Target, an IS200/IS605 family transposase from Bacteroidota: MSHSKTKIWIHAVFSSKDRQPLIQKKVRMILYPLIREQLTASGCYVDCINGVEDHIHILFLLNPQVAISDLMKHVKGSSSHEINRQNLIPEKFAWQTGYGAFSISESQIGRVRQYIANQEQHHRKMTFAEEYSQFMKNYGLIIDPDNGEINR

Starting minibinder: ELSEEELAEILEDLIEKAQKRPNEKFELKGKDGVITVYKKDDDIIIRNRKKVDGEEIDTKGILNLGD

This is the structural model for those sequences.
């Protein structure tokens, strides 16, 4: 039972199936507004969306009444359906199964926004661990292992 | 200090372990924080707690496997 009012900022990442480079300008022009609309309709506030040809980053304030998993399933399903319905590209558009999401503290919103705004086409074929590690590096969150232990 | 690449390799290993042993939590501890990795339902949870300028920053990553 929740007793608190919380602001839950989310940095979400998900990619095209098999990392196919399908999110070119034509697809992006439909995809980004649609995702923003779907998140807004779910009671979220979208700070920014950006990405490269095979994945996207979204920074948004989560409606605390909505489970992230349900939200991502809805957004991914709805957006892929609409892209295919519009016949924007010869390939069938599909998202890769799964997604990554990171909670963001208020103090880090500006850094995350800038990171997302500065996405470049050279970010390809990165795993979730690689994306998360880059996030931690860029925001000064990498743990200093000096005298540390690894429990396995 | 861990490089970005070294951390990614460690995280890949911890994620794989959490998938194979879903009732255990795996940690990477350092002098200024701890990363905990574990499986909860269909998600891999990565929790990073680090002290930055005297403040503890607590971030949570969720990797949904889609299975």
């Amino acid at each position: 039972m929740s007793h608190s009012k919380t602001k839950i900022w989310i940095h979400a990442v998900f990619s095209s199936k098999d990392r196919q480079p399908l999110i070119q300008k034509k697809v992006r022009m439909i995809l980004y507004p649609l995702i923003r609309e779907q998140l807004t309709a779910s009671g979220c506030y979208v700070d920014c969306i950006n990405g490269v040809e095979d994945h996207i980053h979204i920074l948004f304030l989560l409606n605390p009444q909505v489970a992230i998993s349900d939200l991502m399933k809805h957004v991914k399903g709805s957006s892929s359906h609409e892209i295919n319905r519009q016949n924007l590209i010869p390939e069938k558009f599909a998202w890769q199964t799964g997604y990554g999401a990171f909670s963001i503290s208020e103090s880090q919103i500006g850094r995350v926004r800038q990171y997302i705004a500065n996405q470049e086409q050279h970010h390809r074929k990165m795993t979730f661990a690689e994306e998360y590690s880059q996030f931690m590096k860029n925001y000064g969150l990498i743990i200093d292992p000096d005298n540390g232990e690894i429990n396995r | 200090e861990l490089s970005e690449e070294e951390l990614a390799e460690i995280l890949e290993d911890l994620i794989e372990k959490a998938q194979k042993r879903p009732n255990e939590k795996f940690e990477l501890k350092g002098k200024d924080g701890v990363i905990t990795v574990y499986k909860k339902d269909d998600d891999i949870i990565i929790r990073n707690r680090k002290k930055v300028d005297g403040e503890e920053i607590d971030t949570k990553g969720i990797l949904n496997l889609g299975d």

Every structure and binding outcome here comes from computation rather than experiment.

Q: How does predicted affinity respond to the binder changes E1I+K31D?

A: It holds steady. Neither this variant, altered at two loop positions, nor the starting design docks convincingly, so there are no contacts to compare. The starting design remains the parent, the best design so far.

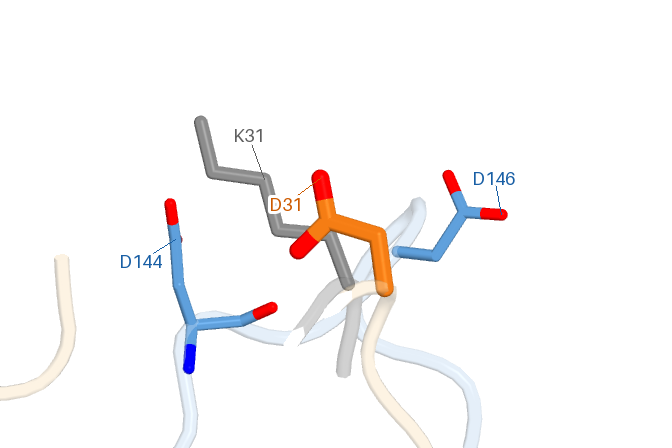
K31D near target D144 and D146, with the old side chain gray, the new one orange and target residues blue. These views use one predicted model apiece and draw its polar contacts as dashes; a bond that most other predictions lack is treated as absent in the text.

Q: Would dropping D13A+N48S mean missing a better binder?

A: No, predicted binding is about the same. Shortening side chains in helix 1 and strand 3 leaves the binder's placement uncertain, and the parent stays.

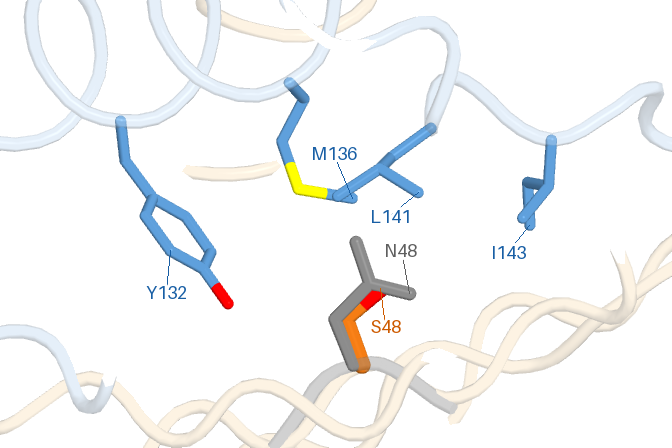
N48S with target Y132, M136, L141 and I143.

Q: Is N48T+L65F beneficial, detrimental or neutral?

A: Neutral, by prediction. A threonine in strand 3 and an aromatic ring in the last loop still give no reliable binding mode. The pair is not kept.

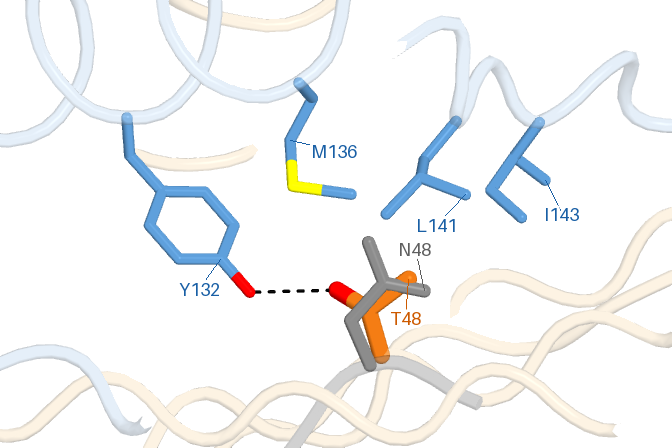
N48T with target Y132, M136, L141 and I143.

Q: Does R21L+D32E+I62E make the binder stick better?

A: No, predicted binding gets worse, and the parent stays. Two changes fall in loops, and the third adds a charge to strand 4. With neither design reliably placed, contacts cannot explain the decline.

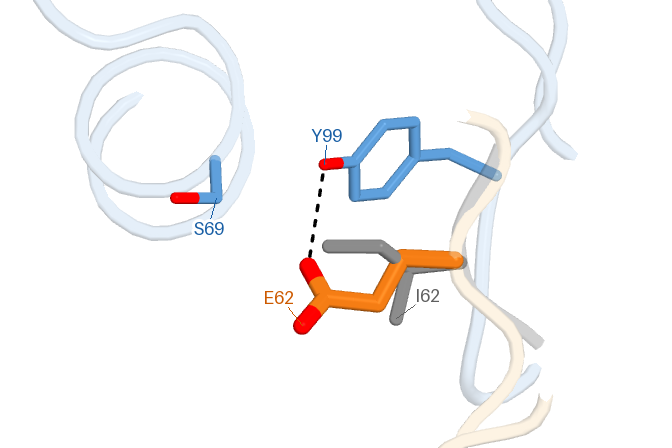
I62E near target S69 and Y99, with the old binder laid onto the new pose.

Q: Consider D58E+T59L. Does it raise, lower or preserve binding?

A: It raises predicted binding greatly, and this variant becomes the parent. The binder now docks in a defined way. In strand 4, L59 rests against target Y132, F135, M136 and Y139, and its backbone hydrogen-bonds to Y132, while E58 only grazes target S103. Leucine plausibly suits this hydrophobic patch better than the smaller, polar threonine, though neither change is tested alone.

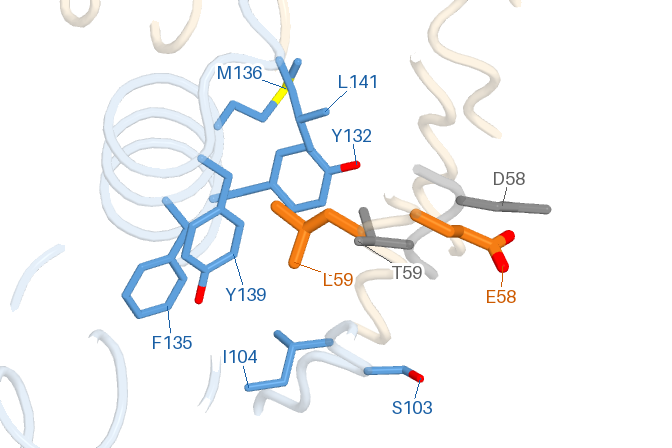
D58E+T59L with target residues including S103, Y132, F135, M136 and Y139.

Q: What happens to predicted affinity with E1W+D67G?

A: It falls, so the parent stays. Both ends of the binder only brush the target, before and after: position 1 near target D144, position 67 near target T97. Elsewhere, binder E24 loses a salt bridge to target R152, and binder N48 loses contact with target M136. These indirect losses may matter more than the ends themselves.

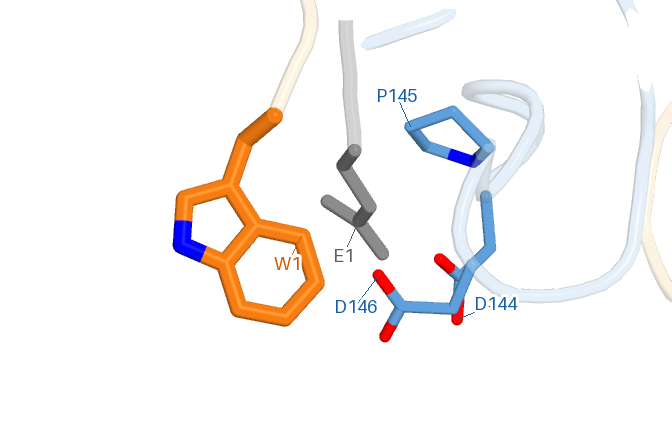
E1W near target D144, P145 and D146, with the old binder laid onto the new pose.

Q: Would passing over N23D+N48T mean missing a better binder?

A: Yes, it is predicted to bind better and becomes the parent. Loop position 23 makes no lasting target contact either way. In strand 3, T48 keeps asparagine's backbone hydrogen bond to target Y132 and its contact with M136, adding a second bond to Y132 and contact with I143. Threonine's hydroxyl and methyl seem suited to this partly polar, partly greasy site. The earlier variant containing N48T may have lacked the settled pose needed to benefit, but a role for N23D cannot be excluded.

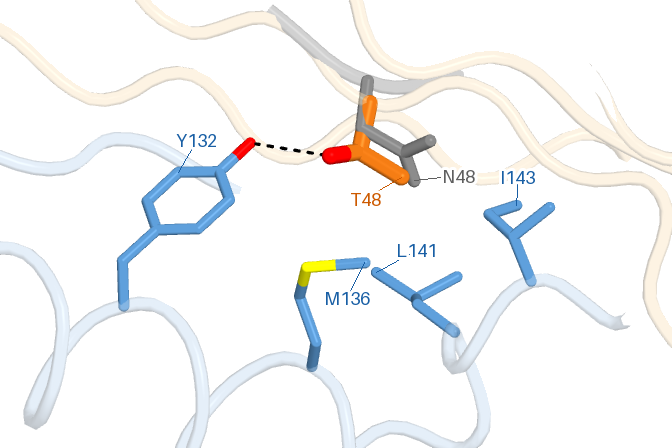
N48T beside target Y132, M136, L141 and I143.

Q: Which label fits T48E+I62V+N64Y: beneficial, detrimental or neutral?

A: Strongly detrimental in the prediction, and the variant is set aside. It no longer docks reliably. In the parent, T48 bonds to target Y132, while I62 and N64 in strand 4 pair backbones with target A101 and Y99. A charged glutamate beside target M136 and I143 may be costly, but any of the three changes could contribute.

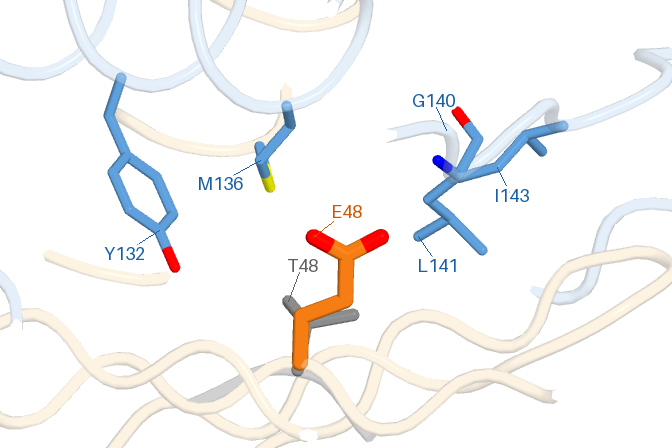
T48E with target Y132, M136, G140, L141 and I143.

Q: Does K60M+L63F help the binder hold the target?

A: No, modelled binding worsens, and the parent stays. In strand 4, M60 keeps lysine's backbone pairing with target S103 and adds packing there, while F63 meets target F128 as leucine does. Contacts also appear elsewhere, so the contacts do not explain the loss.

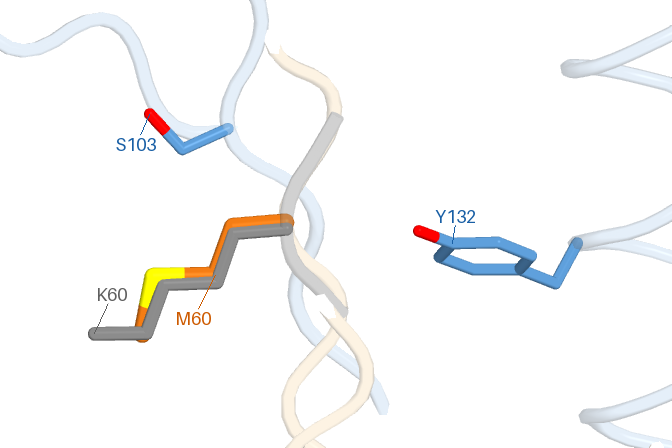
K60M with target S103 and Y132.

Q: Does E4V+L14W+Q19K raise, lower or preserve binding?

A: It raises predicted binding, and all three helix 1 changes enter the parent. Where L14 has no lasting contact, W14 lies against target I150 and N151 and hydrogen-bonds to the N151 backbone. V4 retains glutamate's contacts with target S133 and K137 but gives up Q134, and position 19 stays off the interface. Binder K17 also gains a bond to the target R152 backbone. Tryptophan's reach and ring NH offer a likely explanation, though its effect is not isolated.

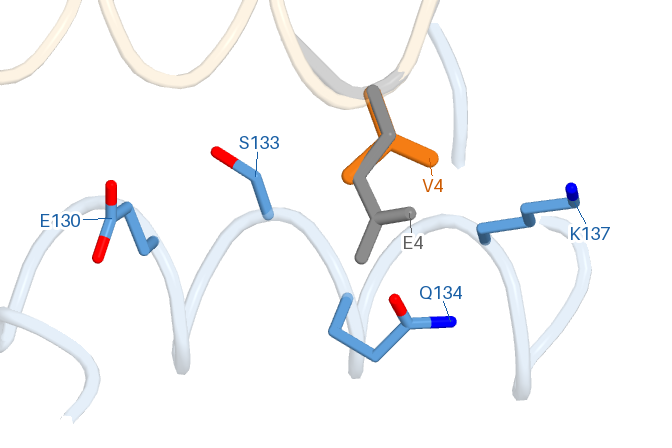
E4V with target E130, S133, Q134 and K137.

Q: How does predicted affinity change with L7R+L11A+L28V?

A: It falls sharply, and the parent stays. In the parent's helix 1, L7 touches target S133 and M136, and L11 touches target Y132. Its L28, in strand 1, covers target I143, P145 and I150. The variant has no dependable pose, perhaps because one added charge and two shorter side chains break up this hydrophobic face.

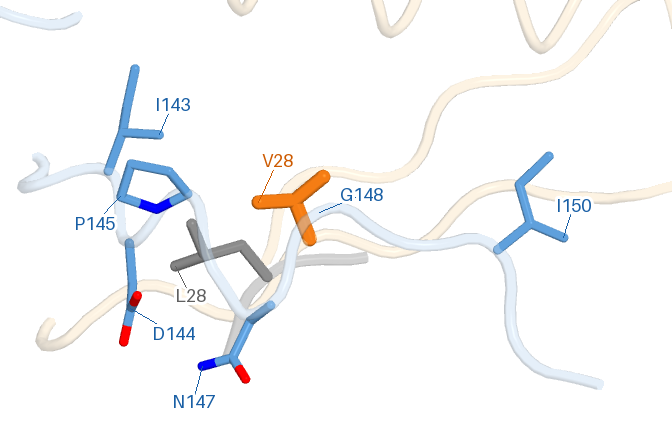
L28V with target residues including I143, P145 and I150.

Q: Would leaving out L59V+I62M mean missing a better binder?

A: No, predicted binding declines steeply, so it is dropped. The parent's L59 contacts target I104, Y132, F135 and L141, whereas V59 reaches only F135 and M136 and loses the backbone bond to Y132. Binder M62 keeps the backbone pairing with target A101 and adds contact with target I68. That points to valine underfilling the patch, without proving it.

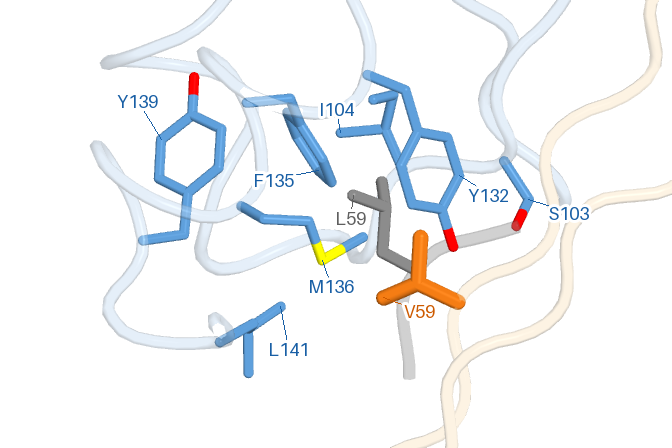
L59V with target residues including I104, Y132, F135, M136 and L141.

Q: Is L7I+K50R+L59T beneficial, detrimental or neutral?

A: Strongly detrimental to computed binding, and it is not kept. Of leucine's target partners, T59 retains only Y132. In strand 3, K50 bonds to the target backbone at G140 and I142, but R50 keeps only the G140 bond and loses contact with I143. Binder I7 also loses target M136. All three sites seem to fit less well, even where charge or hydrophobicity is conserved.

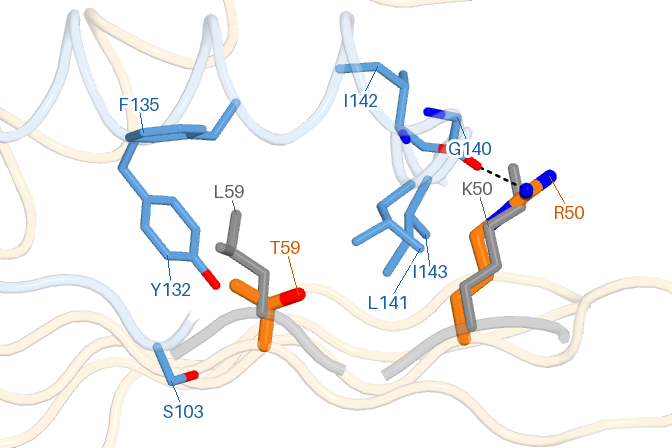
K50R+L59T with target residues including Y132, F135, G140 and I142.

Q: Does G33M+K50I make the binder stick better?

A: No, predicted binding is much worse, and the parent stays. In strand 2, M33 packs against target I143, which glycine only skims. I50 still touches target L141 but has no amine to bond with the G140 and I142 backbone. Added packing apparently cannot replace those bonds, although helix 1 contacts shift too.

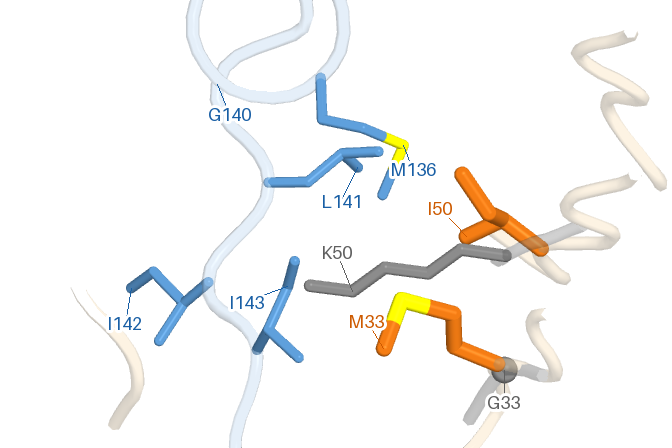
G33M+K50I with target M136 and G140 through I143.

Q: Consider L7T+W14L+L59V. Does it raise, lower or preserve binding?

A: It lowers predicted binding greatly and is set aside. T7 keeps leucine's contacts and adds target I142. L14, however, loses tryptophan's hold on target N151 and scarcely reaches I150, while V59 retains only target L141. The smaller side chains at 14 and 59 are the likelier causes.

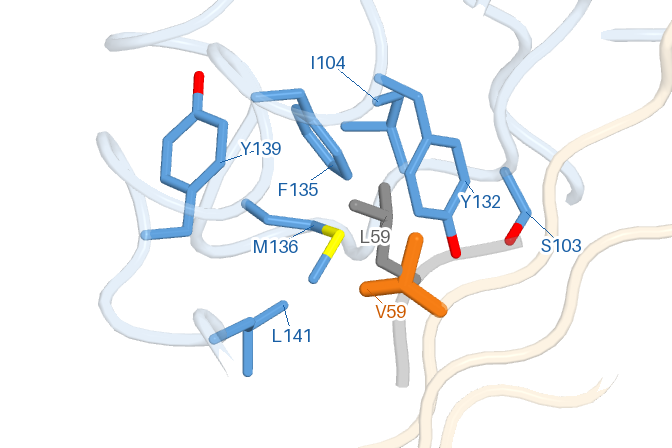
L59V with target residues including I104, Y132, F135 and L141.

Q: What does W14R+L59H do to predicted affinity?

A: It falls a long way, so the parent stays. R14 makes no lasting contact, abandoning target I150 and N151. H59 bonds to the target S103 backbone but keeps only F135 among leucine's packing partners, and binder T48 loses its backbone bond to target Y132. These more polar side chains seem poor substitutes, though their effects cannot be separated.

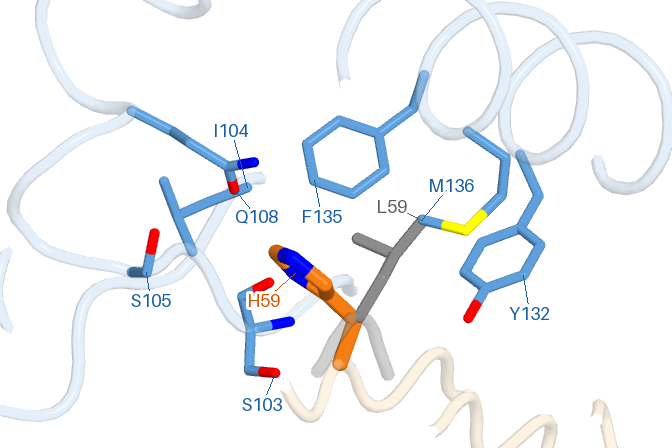
L59H with target residues including S103, I104, Y132 and F135.

Q: Which design is best overall?

A: The one carrying E4V+L14W+Q19K+N23D+N48T+D58E+T59L. It has a confidently modelled interface and is predicted to bind far better than the start.

Its sequence: ELSVEELAEILEDWIEKAKKRPDEKFELKGKDGVITVYKKDDDIIIRTRKKVDGEEIELKGILNLGD

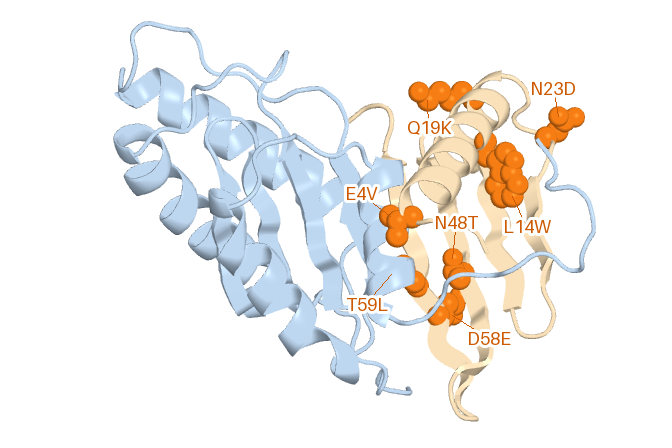
The final complex, with the target pale blue, the binder pale orange and side chains that differ from the start as orange spheres.

Q: What does this target want from a binder?

A: The predictions favor a strand whose backbone, at binder positions 60, 62 and 64, pairs with target S103, A101 and Y99. Beside it, they favor leucine at 59 against target I104, Y132, F135 and L141. Threonine at 48 supplies a small hydrogen-bonding partner for target Y132, lysine at 50 reaches the target G140 and I142 backbone, and tryptophan at 14 covers target I150 and N151. Leucines at 7, 11 and 28 extend the hydrophobic face.

The predictions disfavor variants with shorter or polar residues at 59, glutamate at 48, arginine or isoleucine at 50, leucine or arginine at 14, or a charged and trimmed leucine face. Because every variant combines changes, these preferences are inferences about individual positions.